# Shaping a nanobody against a GIY-YIG nuclease family protein

The target is a GIY-YIG nuclease family protein from Bacillota.

Target sequence: MKFYRYLYVGDTVRNPGRVKWKLKHHAGVQVYVITLAPSPDQLEIFHSAYLKQKFYRYHPPIVVGIAASHNEAVEIVIKMTQECLKTLGNCDLKEFLKRKANKR

Starting nanobody, numbered sequentially rather than by an antibody scheme: EVQLVESGGGLVQPGRSLTLSCAASGSPLSSYVTGWYRQAPGKQRELVAAIFLTTIRYADSVKGRFTISRDNAKNSIYLQMNSLRPEDTALYYCARQFPLLPYDNYWGQGTQVTVSS

Predicted starting complex, target first:
């Protein structure tokens, strides 16, 4: 499992470093993750419990955001979309995140 | 299914104005990134103007001349194009986008704007 360089963290997430550690070590933290989806899609939101499925063992996701609730995860995606529109003039969030990661 | 239909294109002289319209059916525009893109022959499609919630973005080449607006009751967006220039000549597309699973982008067929003497 990899984390985006500039991870989006919901305002109600307590102790994000501990949450990241628990996600990496499969230690049972209950959060919603925002991940890069397989092409042709952009992003996907799901509960961290789904990371226990064997599919994610063989296809570890890239986590771009964490949130305490589904609604908070959607709010993060809305914020990303507004930023993407301002900077790229489109909704290509994969390209937006790629360019953001390549800027220092 | 979502359908987007552009109208209002045509041939105009430099310095004149046009208004483009995009009517949507099948779902409301108000919850999505909606806007206008254009493609001139031999060039890539580029943003003209887009609106999402309270955020509006214009291409630098059209700022101060073009205005995007949205009418939620008619489920439509508009592009007021003033002080038209020959470099504004292009096929203009309406688009509605939101980047979450399932992927949910729709494009219209385009309306031609030609600006020449």
């Amino acid at each position: 499992m990899k984390f985006y360089r500039y991870l989006y963290v919901g305002d109600t997430v307590r102790n994000p470093g501990r949450v990241k550690w628990k996600l990496k070590h499969h230690a049972g933290v209950q959060v919603y993750v925002i991940t890069l989806a397989p092409s042709p899609d952009q992003l996907e939101i799901f509960h961290s419990a789904y990371l226990k499925q064997k599919f994610y063992r063989y296809h570890p996701p890239i986590v771009v955001g964490i949130a305490a609730s589904h609604n908070e995860a959607v709010e993060i995606v809305i914020k990303m979309t507004q930023e993407c529109l301002k900077t790229l003039g489109n909704c290509d969030l994969k390209e937006f995140l790629k360019r953001k990661a390549n800027k220092r | 299914e979502v359908q987007l239909v552009e109208s209002g294109g045509g041939l105009v002289q430099p310095g004149r104005s046009l208004t483009l319209s995009c009517a949507a059916s099948g779902s409301p525009l108000s919850s999505y990134v909606t806007g206008w893109y254009r493609q001139a022959p031999g060039k890539q499609r580029e943003l003209v103007a887009a609106i999402f919630l309270t955020t509006i973005r214009y291409a630098d080449s059209v700022k101060g001349r073009f205005t995007i607006s949205r009418d939620n009751a008619k489920n439509s967006i508009y592009l007021q194009m003033n002080s038209l220039r020959p470099e504004d000549t292009a096929l203009y597309y309406c688009a509605r986008q939101f980047p979450l699973l399932p992927y949910d982008n729709y494009w219209g067929q385009g309306t031609q704007v030609t600006v020449s003497s």

None of these binders has been made or tested, and all structures and binding effects are predictions.

## 1. Leu53→Val

The binder's Leu53, in CDR2, only grazes target Ile78 and Gln82, so what does Leu53→Val do? The design ranks higher than the start and becomes the current lead. Valine touches the same two residues just as lightly, so the contacts do not explain the gain.

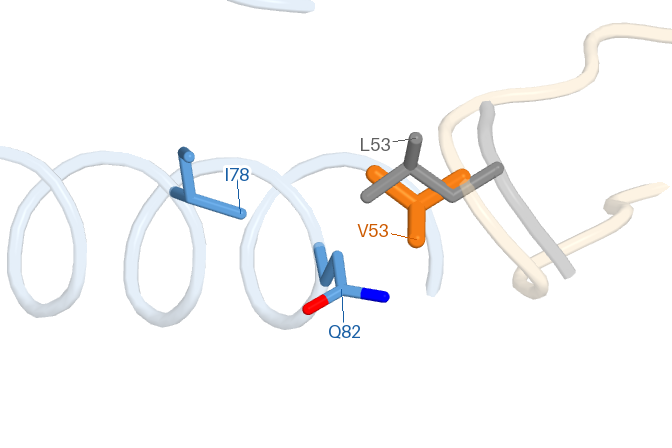
Leu53→Val beside target Ile78 and Gln82, with the old side chain gray, the new one orange and target residues blue. The close-ups each come from a single predicted structure, whose polar contacts are dashed; the text counts only contacts that most of the models share.

## 2. Thr55→His and Gln97→Ile

In CDR2, Thr55 hydrogen-bonds to target Gln82 and lies against Leu85, while Gln97 in CDR3 rests on target Cys91. What follows from Thr55→His with Gln97→Ile? The pair is expected to reduce affinity sharply, and no reliable binding pose emerges. Histidine may fit poorly against the target's helix, but either change could be responsible.

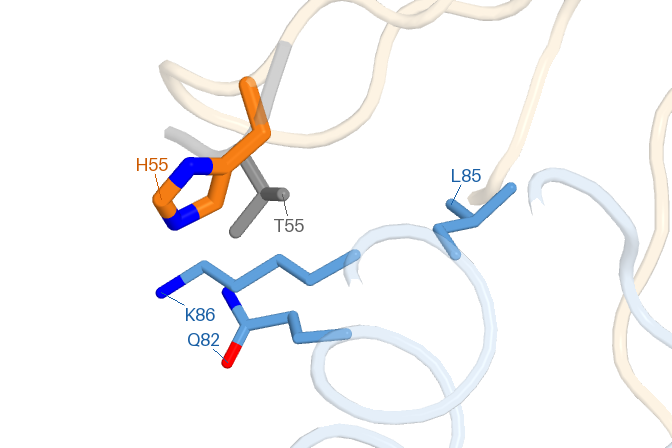
Thr55→His with target Gln82, Leu85 and Lys86.

## 3. Gln97→Trp and Leu100→Phe

Within CDR3, Gln97 contacts target Cys91, and Leu100 meets a hydrophobic patch of target Leu43, Ile45 and Val77. How do two aromatic changes, Gln97→Trp and Leu100→Phe, fare? This design ranks far lower than the current lead. Its placement is uncertain; one of the rings may crowd the interface, but this pair cannot tell us which.

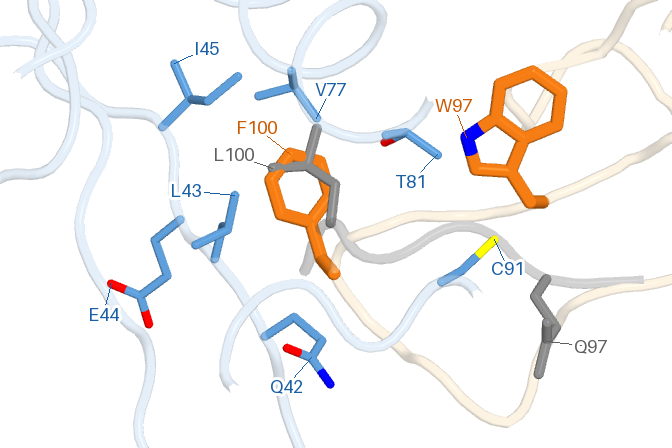
Gln97→Trp and Leu100→Phe among target residues including Leu43, Ile45, Val77 and Cys91.

## 4. Pro99→Leu and Leu101→Arg

CDR3's Pro99 sits against target Thr81 and Leu93, and its Leu101 against target Asp41 and Glu44. Both form backbone hydrogen bonds with target Leu43. What happens with Pro99→Leu and Leu101→Arg? A large reduction in affinity is expected. The complex cannot be modelled with confidence, though losing proline's rigidity could plausibly unsettle the loop.

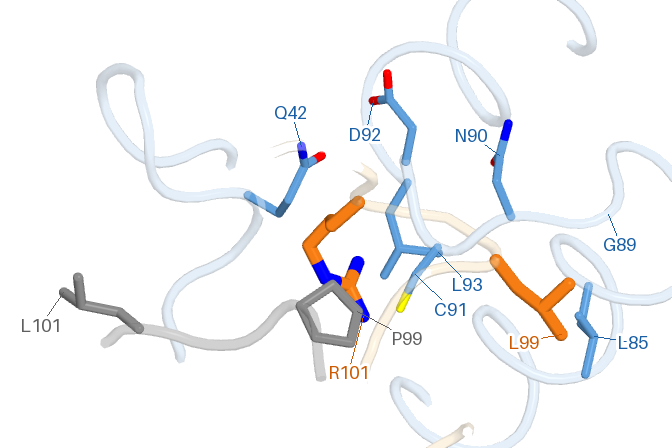
Pro99→Leu and Leu101→Arg laid onto the earlier pose, near target Gln42, Cys91 and Leu93.

## 5. Thr54→Arg and Tyr103→Gln

Thr54 in CDR2 brushes target Gln82, and Tyr103 in CDR3 leans on target Asp41 and Gln42. Where do Thr54→Arg and Tyr103→Gln leave the design? It ranks lower, so the current lead stays. Without a dependable pose, there are no contacts to explain why.

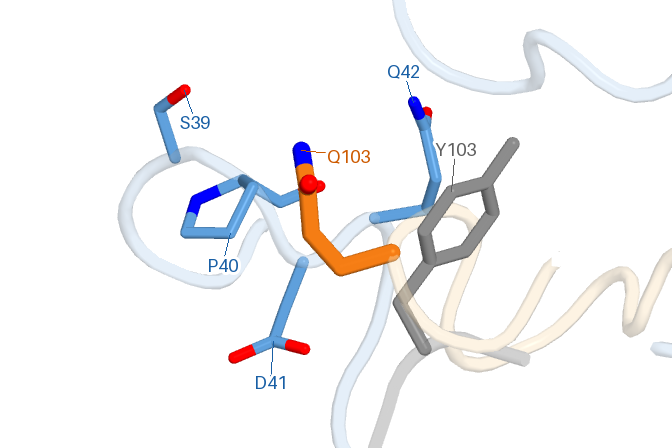
Tyr103→Gln laid onto the earlier pose, near target Pro40, Asp41 and Gln42.

## 6. Leu101→Ser and Tyr103→Asp

The binder's Leu101 and Tyr103 both press against Asp41 in a target loop. What if both become small and polar, through Leu101→Ser and Tyr103→Asp? The pair is expected to enhance affinity greatly, and both changes are carried forward.

Ser101 now hydrogen-bonds to target Asp41, whose carboxylate probably suits a hydroxyl better than a hydrocarbon. The gain comes even though the binder's Asp103 brings a like charge near Asp41, and its Ala50 and Pro99 lose their packing against target Leu85 and Leu93, respectively. Neither change is tried alone, so the credit belongs to the pair.

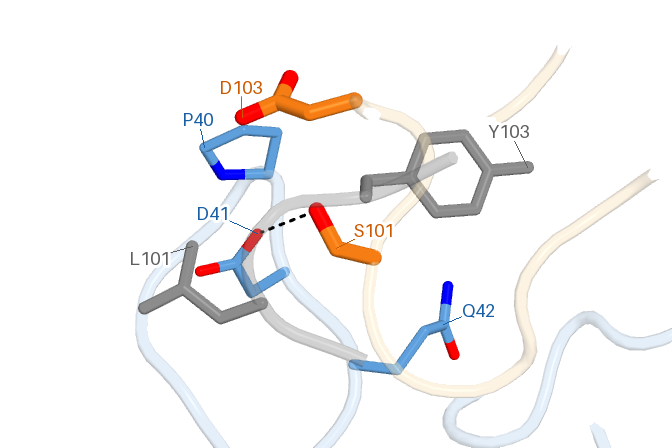
Leu101→Ser and Tyr103→Asp near target Pro40, Asp41 and Gln42, with the old binder laid onto the new pose.

## 7. Arg57→Lys and Ser101→Val

Arg57 in CDR2 hydrogen-bonds to the backbone of target Leu85 and Lys86, and the binder's Ser101 to target Asp41. What comes of Arg57→Lys with Ser101→Val? The result ranks lower than the current lead. Lysine keeps only the bond to Lys86, and valine hardly meets Asp41. Either loss may matter, since lysine lacks arginine's broad array of donors and valine has no hydroxyl.

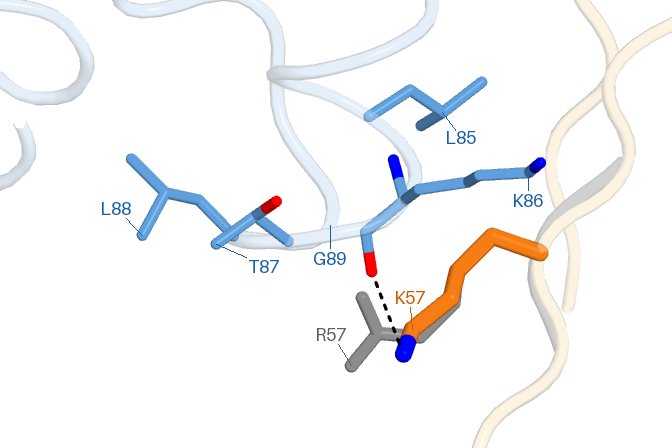
Arg57→Lys beside target Leu85 through Gly89.

## 8. Thr54→Asp and Asp103→Leu

The binder's Thr54 still only skims target Gln82, and its Asp103 lies near target Asp41. What should we expect from Thr54→Asp with Asp103→Leu? This design ranks higher and takes over as the current lead.

Asp54 gains a hydrogen bond to target Gln82, and Leu103 settles against target Pro40. The binder's Pro99 and Ser101 also gain packing against target Cys91 and Asp41, respectively. The added bond, the nonpolar contact and relief from charge repulsion may all contribute.

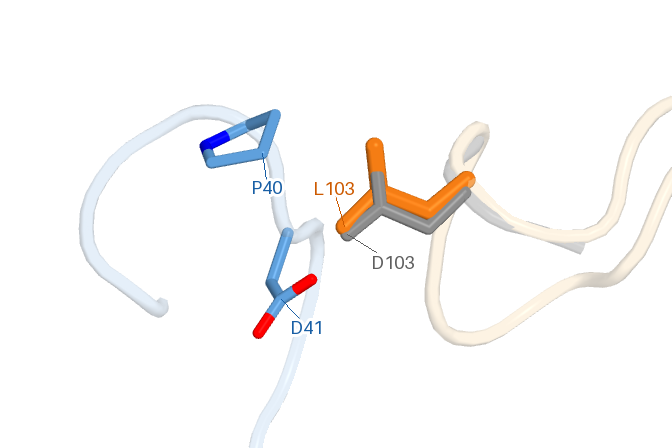
Asp103→Leu with target Pro40 and Asp41.

## 9. Pro99→Gln

The binder's Pro99 now rests on target Thr81 and Cys91, and its backbone hydrogen-bonds to target Gln42. What does Pro99→Gln do by itself? It is expected to reduce affinity. Glutamine retains only the Thr81 contact, which suggests that proline's compact ring holds CDR3 in a shape that reaches the other two.

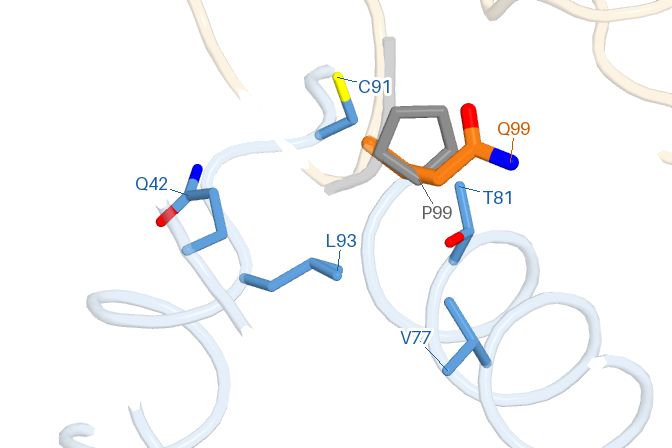
Pro99→Gln among target residues including Gln42, Thr81 and Cys91.

## 10. Leu100→Gly

The binder's Leu100 nestles against target Leu43 and Val77 and shares a backbone hydrogen bond with Gln42. What if Leu100→Gly removes the side chain? The design ranks far lower. Glycine makes only glancing contacts, while the binder's Pro99 loses its bond to target Gln42 and its Thr55 stops packing against target Leu85 and Lys86. Binder Ala50 regains contact with Leu85, but the wider losses suggest that the side chain at 100 anchors the interface.

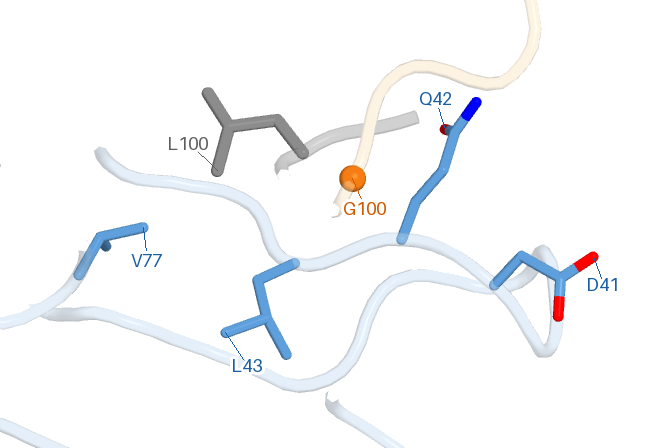
Leu100→Gly with target Asp41, Gln42, Leu43 and Val77.

## 11. Leu100→Val and Leu103→Glu

With the binder's Leu100 on target Leu43 and Val77, and its Leu103 on target Pro40, how do Leu100→Val and Leu103→Glu compare? They are expected to reduce affinity greatly. Valine keeps the backbone bond to target Gln42 but seems too short to reach the hydrophobic patch. Glutamate still touches Pro40, yet the binder's Pro99 and Ser101 both lose contacts, and either change could be the cause.

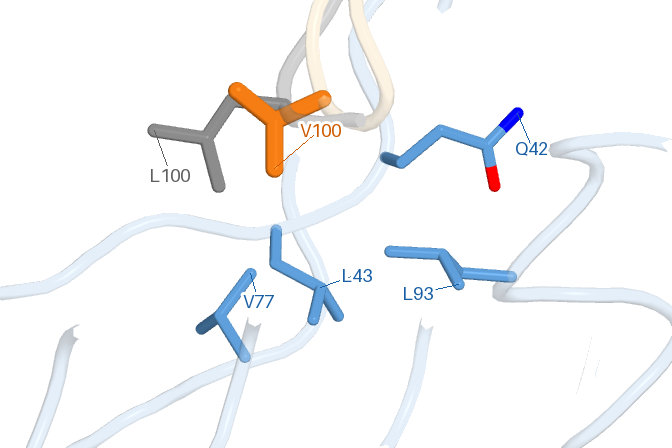
Leu100→Val with target Gln42, Leu43, Val77 and Leu93.

## 12. Arg57→Lys and Phe98→Asp

The binder's Arg57 holds the target backbone at Leu85 and Lys86, whereas Phe98 in CDR3 scarcely touches target Gln42 and Cys91. What is the effect of Arg57→Lys with Phe98→Asp? The design ranks much lower, with no trustworthy pose. Lysine still allows a pose in design 7, so Phe98 may support the loop, although its role is not isolated.

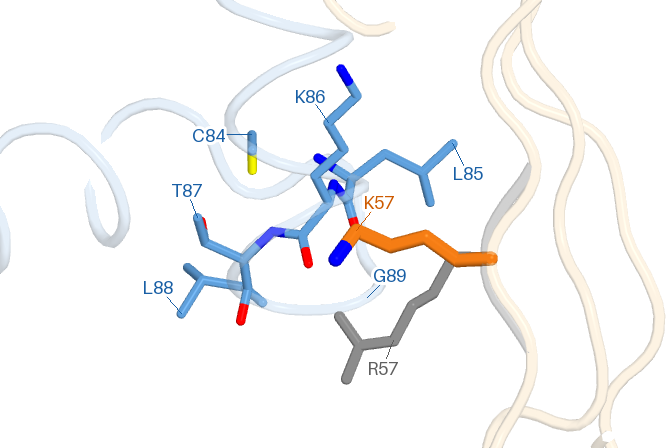
Arg57→Lys laid onto the earlier pose, beside target Cys84 through Gly89.

## 13. Ala50→Tyr and Leu100→Lys

Ala50 in CDR2 lightly touches target Leu85, and the binder's Leu100 covers target Leu43 and Val77. How does the target receive Ala50→Tyr with Leu100→Lys? A steep reduction in affinity is predicted, and the binder cannot be placed reliably. A charge on the hydrophobic patch is probably costly, and tyrosine may also lack room.

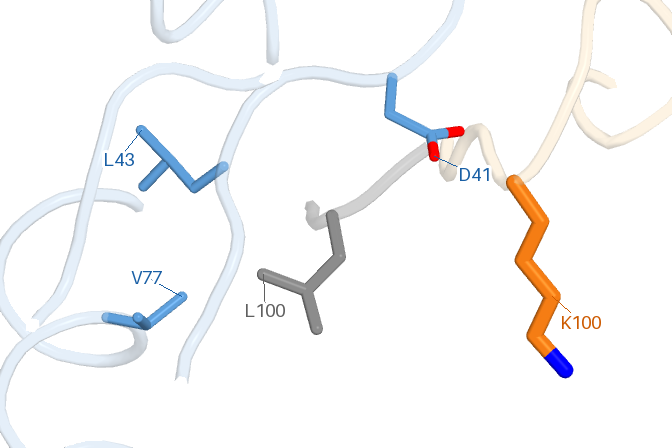
Leu100→Lys laid onto the earlier pose, near target Asp41, Leu43 and Val77.

## 14. Thr55→Asn and Pro99→Asn

The binder's Thr55 bonds to target Gln82 and lies along Leu85 and Lys86, while its Pro99 meets target Thr81 and Cys91. What about Thr55→Asn with Pro99→Asn? Together they rank far lower, and the pose is unresolved. Losing proline probably contributes, as in design 9, while the share due to position 55 is unknown.

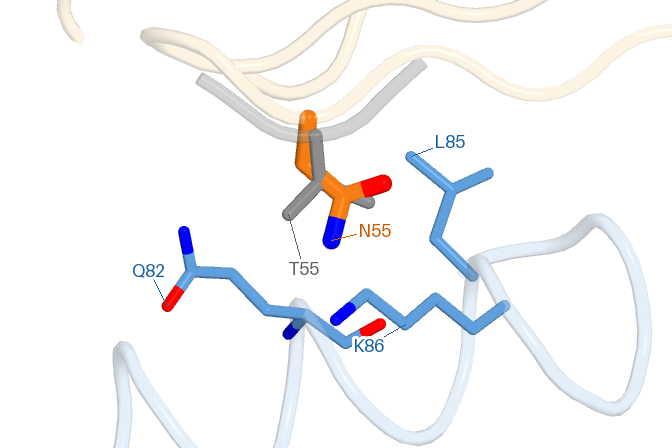
Thr55→Asn laid onto the earlier pose, near target Gln82, Leu85 and Lys86.

## 15. Arg57→Lys and Ser101→Val

The binder's Arg57 still bonds to target Leu85 and Lys86, and its Ser101 to target Asp41. How do Arg57→Lys and Ser101→Val fare now that the current lead carries Asp54 and Leu103? Once more they are expected to reduce affinity. The bonds to Leu85 and Asp41 again disappear, and the binder's Pro99 and Leu103 lose contacts too. The repeat suggests that at least one of those bonds matters.

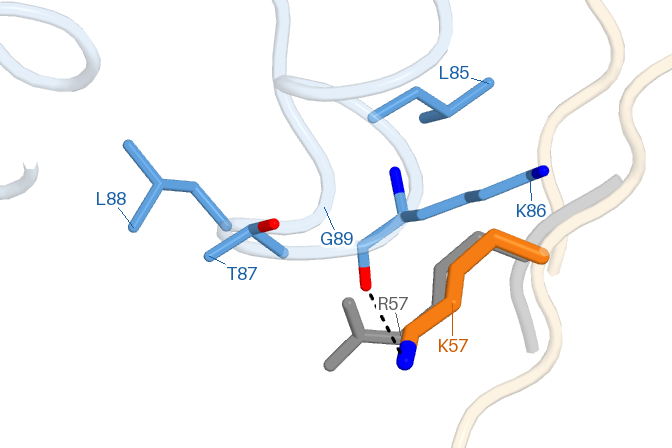
Arg57→Lys with target Leu85 through Gly89.

## 16. Val33→Asp and Ala50→Gly

Val33 in CDR1 rests against target Cys91, and the binder's Ala50 just reaches target Leu85. Where does a design with Val33→Asp and Ala50→Gly land? It ranks far below the current lead. No convincing pose is found, but burying a carboxylate against a largely nonpolar surface is one possible cost, and glycine's flexibility is another.

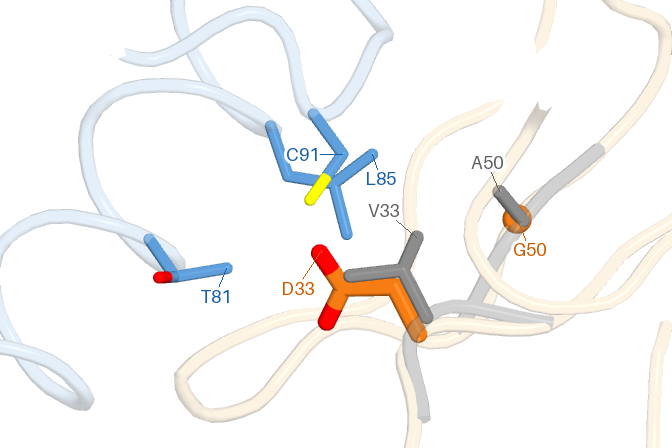
Val33→Asp and Ala50→Gly laid onto the earlier pose, near target Thr81, Leu85 and Cys91.

## 17. Thr34→Ala and Leu100→Phe

Thr34 in CDR1 has no consistent target contact, while the binder's Leu100 sits on target Leu43 and Val77. What do Thr34→Ala and Leu100→Phe bring? They are expected to enhance affinity, and both are kept.

Phenylalanine preserves those contacts and the backbone bond to target Gln42 while also reaching Ile45, and the binder's Gln97 gains a hydrogen bond to the backbone of target Cys91. Fuller coverage of the patch is the likely reason, though Ala34, still away from the target, could act indirectly. In hindsight, the trouble in design 3 may lie with Gln97→Trp, although the surrounding sequence differs there.

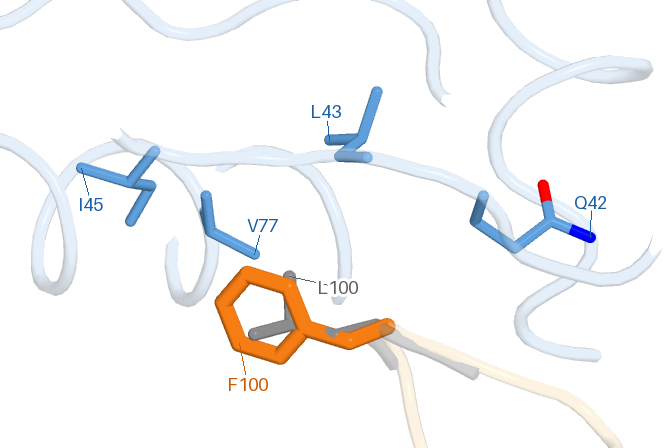
Leu100→Phe with target Gln42, Leu43, Ile45 and Val77.

## What the target wants from a binder

Design 17 is the best overall, ranking far higher than the start with a confidently predicted interface. It carries Thr34→Ala, Leu53→Val, Thr54→Asp, Leu100→Phe, Leu101→Ser and Tyr103→Leu.

Final sequence: EVQLVESGGGLVQPGRSLTLSCAASGSPLSSYVAGWYRQAPGKQRELVAAIFVDTIRYADSVKGRFTISRDNAKNSIYLQMNSLRPEDTALYYCARQFPFSPLDNYWGQGTQVTVSS

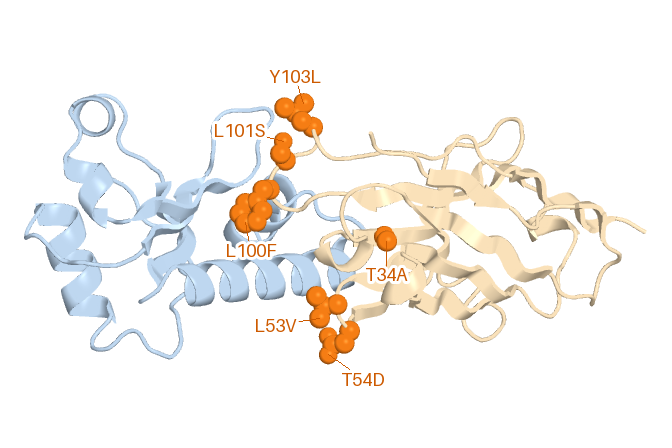
The final complex, with the target pale blue, the binder pale orange and side chains that differ from the start as orange spheres.

In CDR3, the predictions favor a large hydrophobic side chain at 100 to cover target Leu43, Ile45 and Val77, preceded by proline at 99 against target Thr81. They also favor glutamine at 97 beside target Cys91, a small hydrogen-bond donor at 101 for target Asp41, and a nonpolar residue at 103 on target Pro40.

Along the target's helix, the favored CDR2 lays Phe52 across target Ile78, Thr81 and Gln82, offers Gln82 hydrogen bonds from Asp54 and Thr55, and uses Arg57 to reach the target backbone at Leu85 and Lys86. In CDR1, nonpolar Val33 meets target Leu85 and Cys91.

The predictions argue most directly against stripping away the side chain at binder position 100 or replacing Pro99. From paired changes, and so less certainly, they also disfavor charge at 33, 98 or 100, bulky rings at 50, 55 or 97, and giving up the hydrogen bonds at 57 and 101.